Client: The target is a DUF2141 domain-containing protein from unclassified Bacteroides.

Target sequence: MSGQSATLTIEITKIRFEKGWIRLGLYNHPDQFPVNPSRTYDFRKTSLKDGMMEIILDDILPGTYAISLLDDVNGNDQMDYKLVKIPGEGFGFSNNIKPGLKHPPYDQCSFLIPEGQYRIRIEMQYFGKKT

Starting nanobody, numbered sequentially along the chain: QVQLVESGGGLVQAGGSLRLSCAASGSISSAFFMGWYRQAPGKQRELVAAIAIAGLIRYADSVKGRFTLSRDNAKNTVYLQMNSLKPEDTAVYYCNVLLDEDYWGQGTQVTVSS

Folding the sequences together gives this model.
């Protein structure tokens, strides 16, 4: 049980919307980042407090990973046809990398998850309409 | 700044197929969302299909099983394969890509005759 297992705690901050889910992509290969995660997780925002929530991922093999977060305000595969909005208005990347017009570099988003307990923080970022 | 150009629309009989393409003038590989919306006359614009980071894929209920969204990052292109088309799919289809801000194409008309 111990020795080859990690538990990753992710503190997510600045979540703007209380409705919906946080979708997390976990990546262990550069070629998959940021659209084809090795694992995906969906977390309801039931414990959101002052724009913060924690996510705990168990049974992680120690190693190098990257994370992408998506604030999925609609929370399911149903669409809100009355309000045409960009789904998942918020995003986050490990190491808080803010992508521009180019692919977010895996090397800049990658971090080591050691054996045992490990904790990181990711700040959600949101696009407004226009700057 | 990114420009989006849609193609592949047209007139098709019910039950037919069309493939829409959206070519971007710049890289879309780091886009947060990309997909297709449509707007029929007198109706609100609606999301048809979107693909996003973290493996999110969404389809409108009315097109599930008939439409397939895909992307080719090397060609900076997003595709919408539309099968089993119905007259109610008639609309202007708009490509949308969210990067640092929201970008839209000018639209392509799809008309499905009965």
């Amino acid at each position: 049980m111990s020795g080859q297992s990690a538990t990753l705690t992710i503190e997510i901050t600045k979540i703007r919307f209380e409705k919906g889910w946080i979708r997390l992509g976990l990546y262990n290969h550069p070629d998959q980042f940021p659209v084809n995660p090795s694992r995906t997780y969906d977390f309801r925002k039931t414990s959101l407090k002052d724009g913060m929530m924690e996510i705990i991922l168990d049974d992680i093999l120690p190693g190098t990973y990257a994370i992408s977060l998506l604030d999925d305000v609609n929370g399911n595969d149903q669409m809100d046809y009355k309000l045409v909005k960009i789904p998942g208005e918020g995003f986050g990347f490990s190491n808080n990398i803010k992508p521009g017009l180019k692919h977010p570099p895996y090397d800049q988003c990658s971090f080591l998850i050691p054996e045992g307990q490990y904790r990181i923080r990711i700040e959600m970022q949101y696009f407004g309409k226009k700057t | 700044q990114v420009q989006l150009v849609e193609s592949g629309g047209g007139l098709v009989q019910a039950g037919g197929s069309l493939r829409l393409s959206c070519a971007a003038s710049g890289s879309i590989s780091s886009a947060f969302f990309m997909g297709w919306y449509r707007q029929a006359p007198g109706k609100q614009r609606e999301l048809v299909a979107a693909i996003a980071i973290a493996g999110l894929i969404r389809y409108a209920d009315s097109v599930k099983g008939r439409f397939t969204l895909s992307r080719d990052n090397a060609k900076n292109t997003v595709y919408l394969q539309m099968n089993s088309l119905k007259p109610e799919d008639t609309a202007v289809y708009y490509c949308n890509v969210l990067l640092d801000e929201d970008y839209w194409g000018q639209g392509t008309q799809v008309t499905v005759s009965s």

Consultant: All the structures and changes in binding here come from computation, not from measurement.

Client: The first step mutates all three nanobody CDR loops: F33Y, A54N and D100S. What happens?

Consultant: Together they are predicted to impair binding. Neither version can be placed reliably on the target, so contacts offer no explanation. The start remains the best design so far.

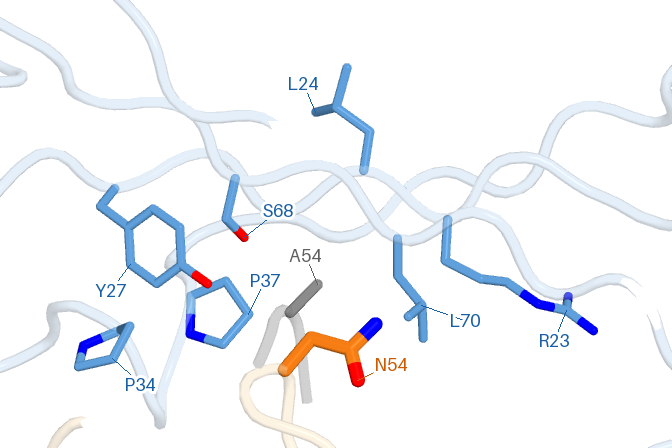
A54N near target R23, Y27 and S68, with the old side chain gray, the new one orange and target residues blue. Here and below, any dashes link polar atoms that lie close in one sampled model; some don't hold up in repeat predictions, and the text doesn't count them.

Client: What about E101D alone, in CDR3?

Consultant: It is predicted to be deleterious and is dropped. Aspartate keeps the charge on a shorter side chain, but its partners, like those of the glutamate, are uncertain.

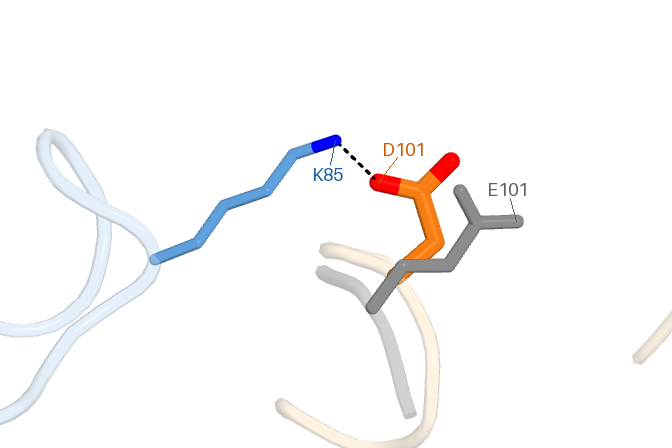
E101D near target K85, with the old binder overlaid on the new pose.

Client: And F32L in CDR1, with L56G and R58K in CDR2?

Consultant: That variant is expected to be a weaker binder than the start. All three side chains shrink, but without a dependable pose I cannot say which matters.

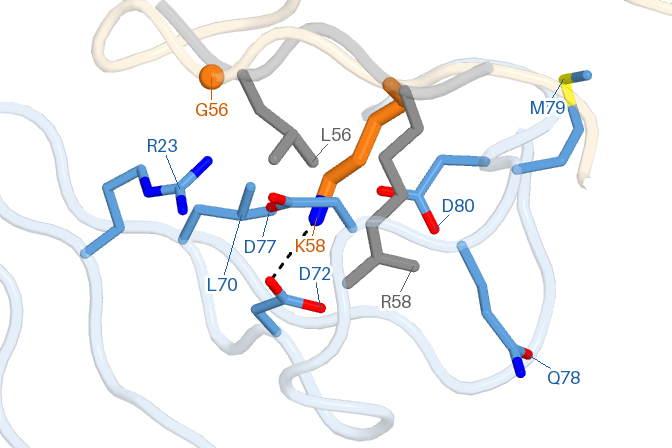
R58K and L56G near target R23, L70 and D72.

Client: How does F32V fare with N96D and Y103F in CDR3?

Consultant: The combination is predicted to impair binding, so the start stays. It removes a ring and a hydroxyl and adds a negative charge, while the binding geometry remains unresolved.

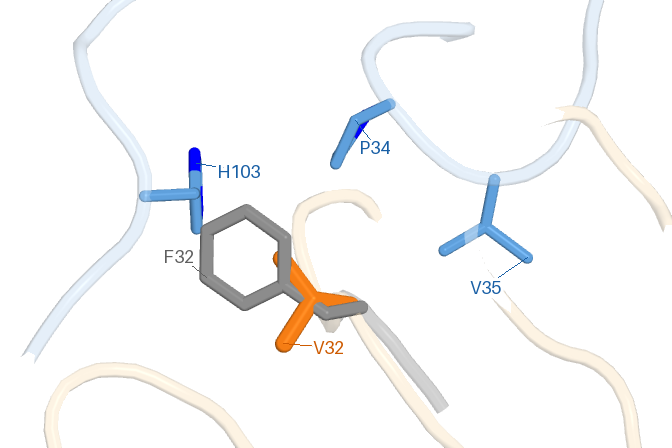
F32V near target P34, V35 and H103, with the old binder overlaid on the new pose.

Client: Suppose CDR3 takes N96F, L98M and D102I.

Consultant: This step is predicted to be about neutral and is not kept. The loop becomes more hydrophobic, yet the model still finds no clear way to seat it.

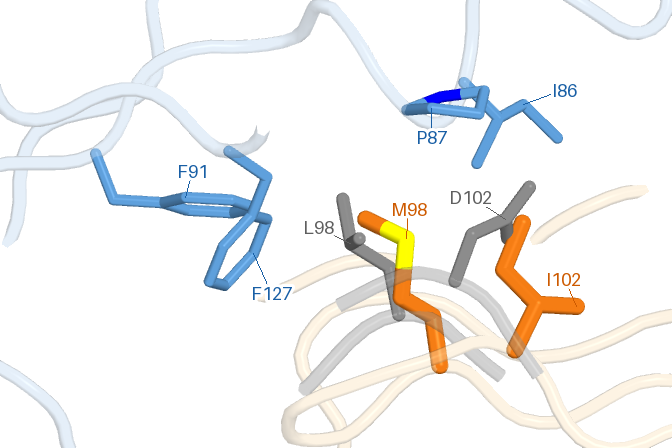
L98M and D102I near target I86, F91 and F127.

Client: What if L56G and R58K come with L98A?

Consultant: A weaker binder than the start is expected. Trimming both leucines removes nonpolar surface, though the placement is too uncertain to identify any lost contact.

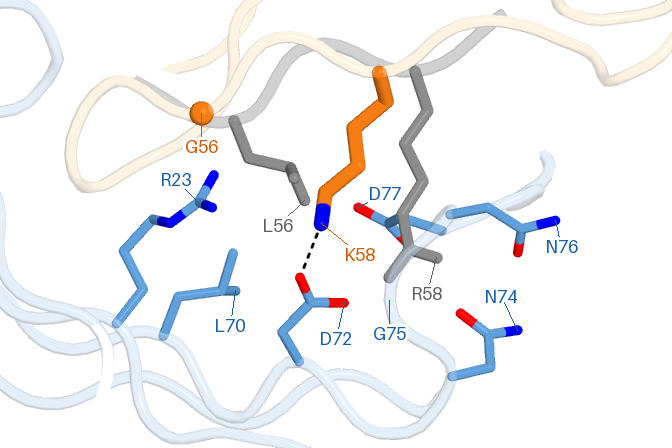
R58K and L56G near target L70, D72 and N74.

Client: What do S29G and S30R in CDR1 do alongside G55Y in CDR2?

Consultant: They are predicted to be deleterious, leaving the start in place. Flexibility, charge and bulk change at once, with no trustworthy complex to interpret.

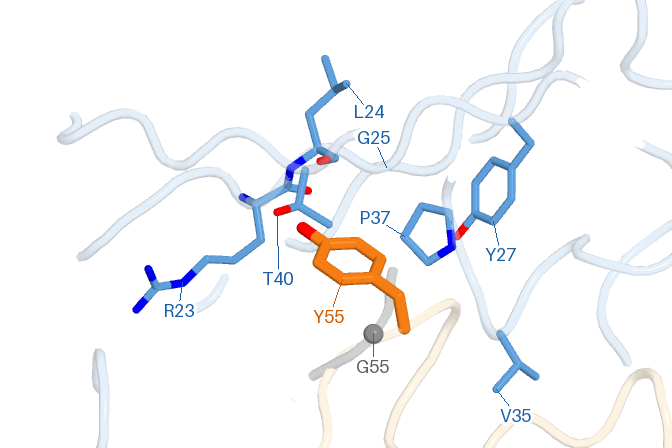
G55Y near target R23, V35 and P37.

Client: And F33R by itself, in CDR1?

Consultant: It is predicted to improve binding and gives the best design so far. A credible pose now appears, with binder R33 lying against target I86 and forming a salt bridge with target E89. That charge pairing plausibly anchors the nanobody, and neither phenylalanine nor the earlier tyrosine could supply it.

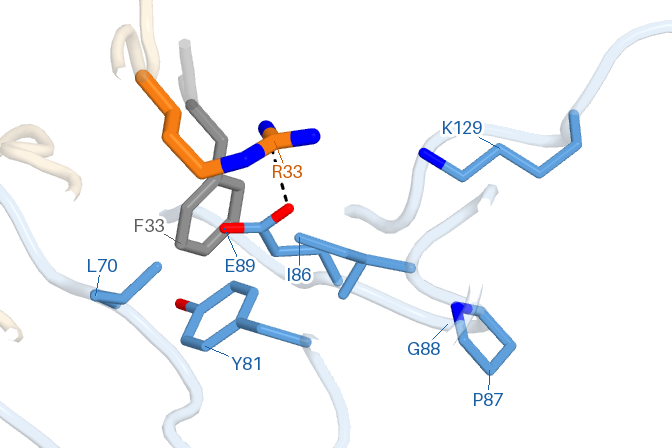
F33R near target I86, P87 and E89.

Client: With R33 carried forward, what does G55P do?

Consultant: Proline is predicted to impair binding, so glycine stays. The backbone of binder G55 hydrogen-bonds to target R23 and to the backbone of target V35. Proline trades those bonds for packing against target V35, P37 and T40. Binder S29 and A54 also lose hydrogen bonds, to target H103 and R23 respectively. Proline restricts the backbone and lacks an amide hydrogen, which probably suits this loop poorly.

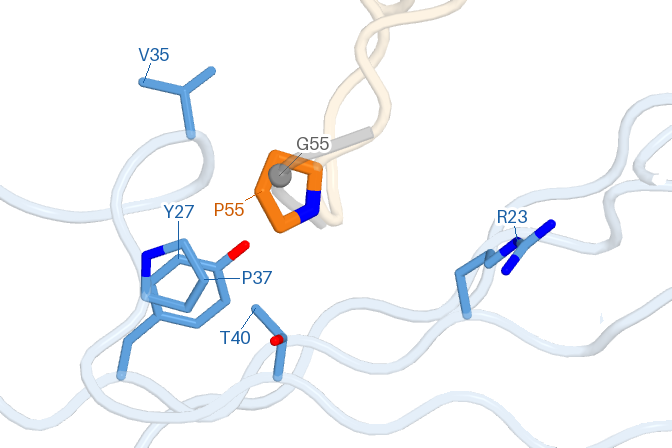
G55P near target R23, V35, P37 and T40.

Client: How about S29F, R58K and L99E, one in each loop?

Consultant: This variant is expected to be a much weaker binder and is discarded. Beforehand, the binder's S29 backbone bonds to target H103, its R58 forms a salt bridge with target D72, and its L99 grazes target L101 and F127. Afterwards there is no reliable pose, and any of the three could contribute.

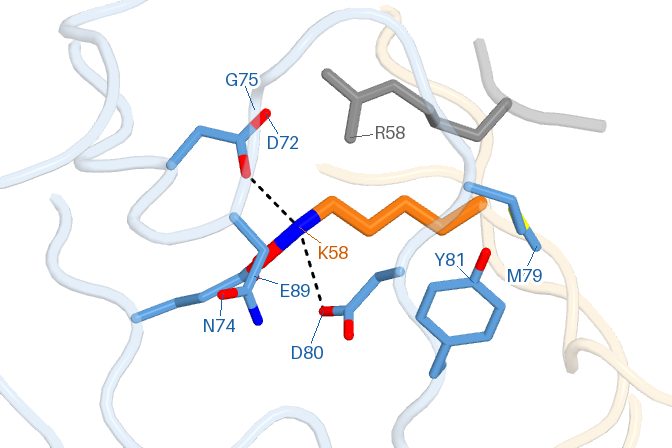
R58K near target D72, N74 and M79.

Client: What does L99Q do alone?

Consultant: It is predicted to be strongly deleterious, so leucine stays. The complex becomes uncertain again. The leucine's light contact with target L101 and F127 hardly explains so large an effect, though those nonpolar neighbors may favor a hydrophobic side chain.

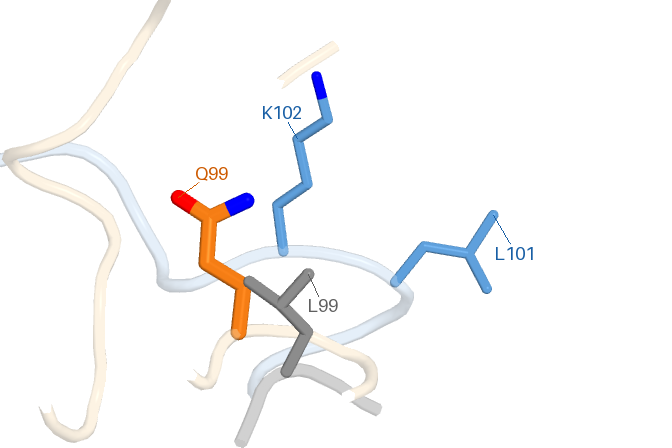
L99Q near target L101 and K102.

Client: And F32Y, L56P and L99D together?

Consultant: They are predicted to impair binding severely and are dropped. In the best design so far, binder F32 nestles among target residues including F91, F93 and P99, while binder L56 rests on target L70. The variant has no dependable placement. Another polar residue at binder position 99 fits the previous result, but the added hydroxyl or the proline could also hurt.

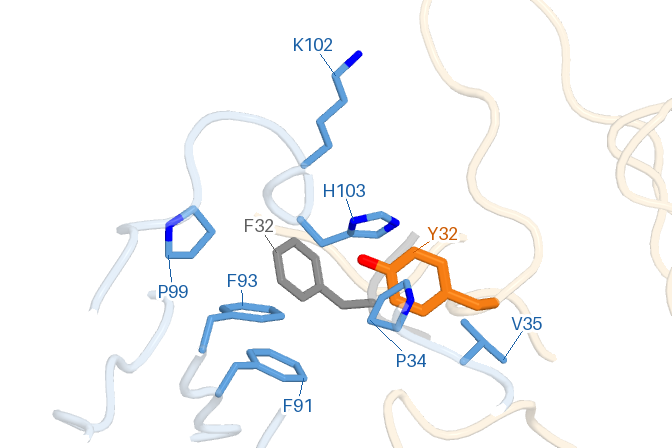
F32Y near target F91, F93 and P99, with the variant overlaid on the earlier pose.

Client: What comes of F32L, A54M and Y103F?

Consultant: The trio is predicted to be beneficial and joins R33 in the best design so far. The pose shifts, with binder L32 retaining the hydrophobic contacts to target F91, F93 and P99.

Binder A54 mainly offered backbone hydrogen bonds. Methionine keeps the one to target R23, loses those to Y27 and S68, and bonds to the target backbone at V35 instead of P34. It also reaches target P37, S68, L69 and L70. That extra packing may help, although no mutation is isolated here. Binder position 103 has no consistent contact before or after.

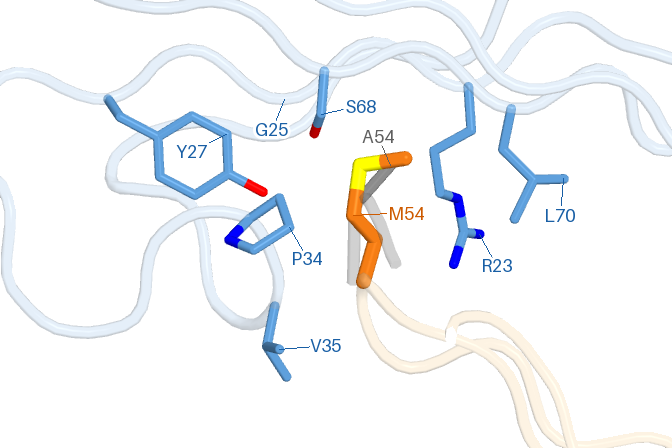
A54M near target R23, V35, S68 and L70.

Client: From there, what about L32M, M54Y and L98Y?

Consultant: A far weaker binder is expected, so none is kept. Binder L32 and L98 both touch target F91, and binder M54 lies against target P37 and L70. The bulkier tyrosines may not fit those spaces, but the variant cannot be positioned well enough to tell.

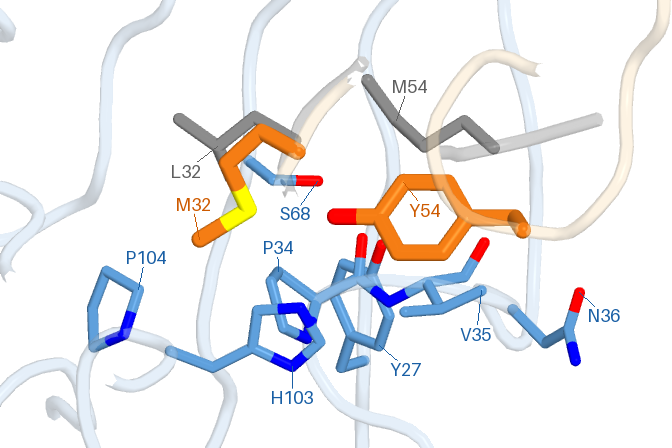
M54Y and L32M near target Y27, V35 and H103, with the variant overlaid on the earlier pose.

Client: And I53K in CDR2, with L98I and D100G in CDR3?

Consultant: This step is predicted to be highly deleterious and is set aside. Binder I53 sits against target P34, V35 and F91, binder L98 against target F91 and F127, and binder D100 against target G100. No clear pose survives the mutations. Putting a charged lysine in that nonpolar patch is a plausible cause, though unproven.

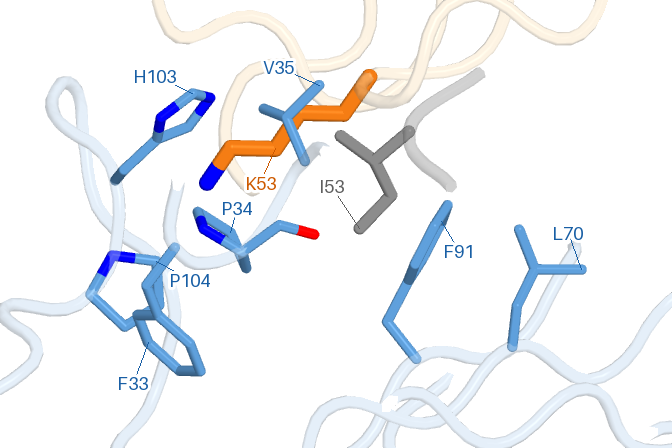
I53K near target P34, V35 and F91, with the variant overlaid on the earlier pose.

Client: What happens with S30Q, L99F and D100G?

Consultant: The result is expected to be a stronger binder and becomes the best design so far. Like the serine, binder Q30 hydrogen-bonds to target H103, but it also reaches the backbone of target F33. Binder F99 extends the leucine's contact with target L101 to K102 and H103. Binder G100 and E101 now both form backbone-to-backbone hydrogen bonds with target G100.

The pose shifts, costing binder R58 its salt bridge with target D72. A closer fit along the target loop may outweigh that loss, but the credit belongs to the set.

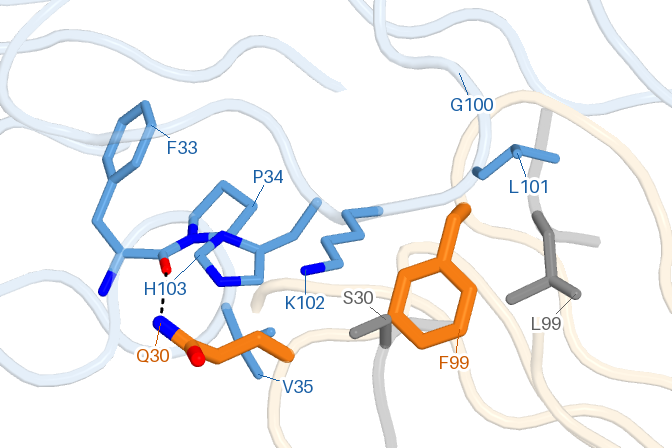
S30Q and L99F near target F33, L101, K102 and H103.

Client: How do L56T, R58S and D102N compare with that?

Consultant: They are predicted to be roughly neutral and are not adopted. Binder T56 keeps the leucine's contact with target L70, drops the one with D72 and gains a hydrogen bond to target R23. Binder S58 loses the arginine's bond to the target P87 backbone. Binder N102 meets target T131, whereas the aspartate only brushed target G128 and K129. The gains and losses may cancel.

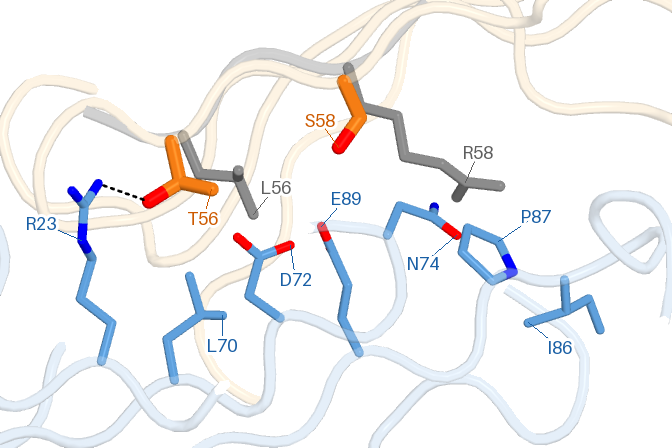
R58S and L56T near target R23, L70 and P87.

Client: Which design is best overall?

Consultant: The one carrying S30Q, F32L, F33R, A54M, L99F, D100G and Y103F. It is expected to be a much stronger binder than the start, with moderate confidence in its modelled interface.

Final sequence: QVQLVESGGGLVQAGGSLRLSCAASGSISQALRMGWYRQAPGKQRELVAAIAIMGLIRYADSVKGRFTLSRDNAKNTVYLQMNSLKPEDTAVYYCNVLFGEDFWGQGTQVTVSS

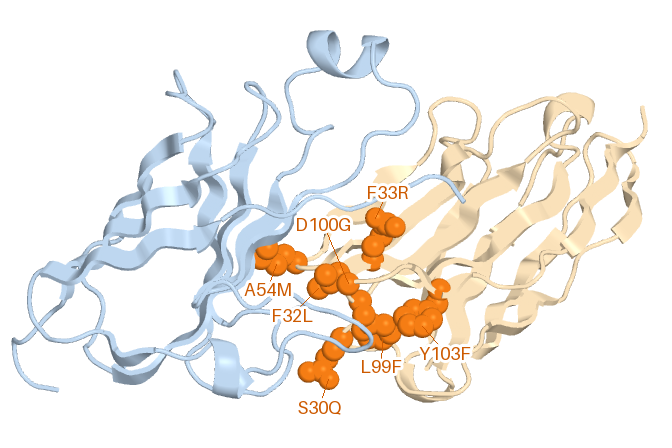
The whole final complex, with the target pale blue, the binder pale orange and side chains that differ from the start as orange spheres.

Client: So what does this target want from a binder?

Consultant: The predictions favor arginine at binder position 33, paired with target E89, the only gain traced to a single mutation. They also favor hydrophobic side chains at binder positions 32, 53 and 98 around target F91, and at 99 beside target L101. In CDR2, they favor methionine at 54 and glycine at 55, with the loop's backbone free to bond to target R23 and V35. Binder Q30 and G100 supply hydrogen bonds to target H103 and G100, though their support, like that for M54, comes from combined mutations. Binder positions 56 and 58 appear more tolerant, accepting threonine and serine.

The predictions argue against proline at binder position 55 and polar or acidic residues at 99. Less certainly, since these came with other mutations, they disfavor lysine at 53 and tyrosine at 54 or 98.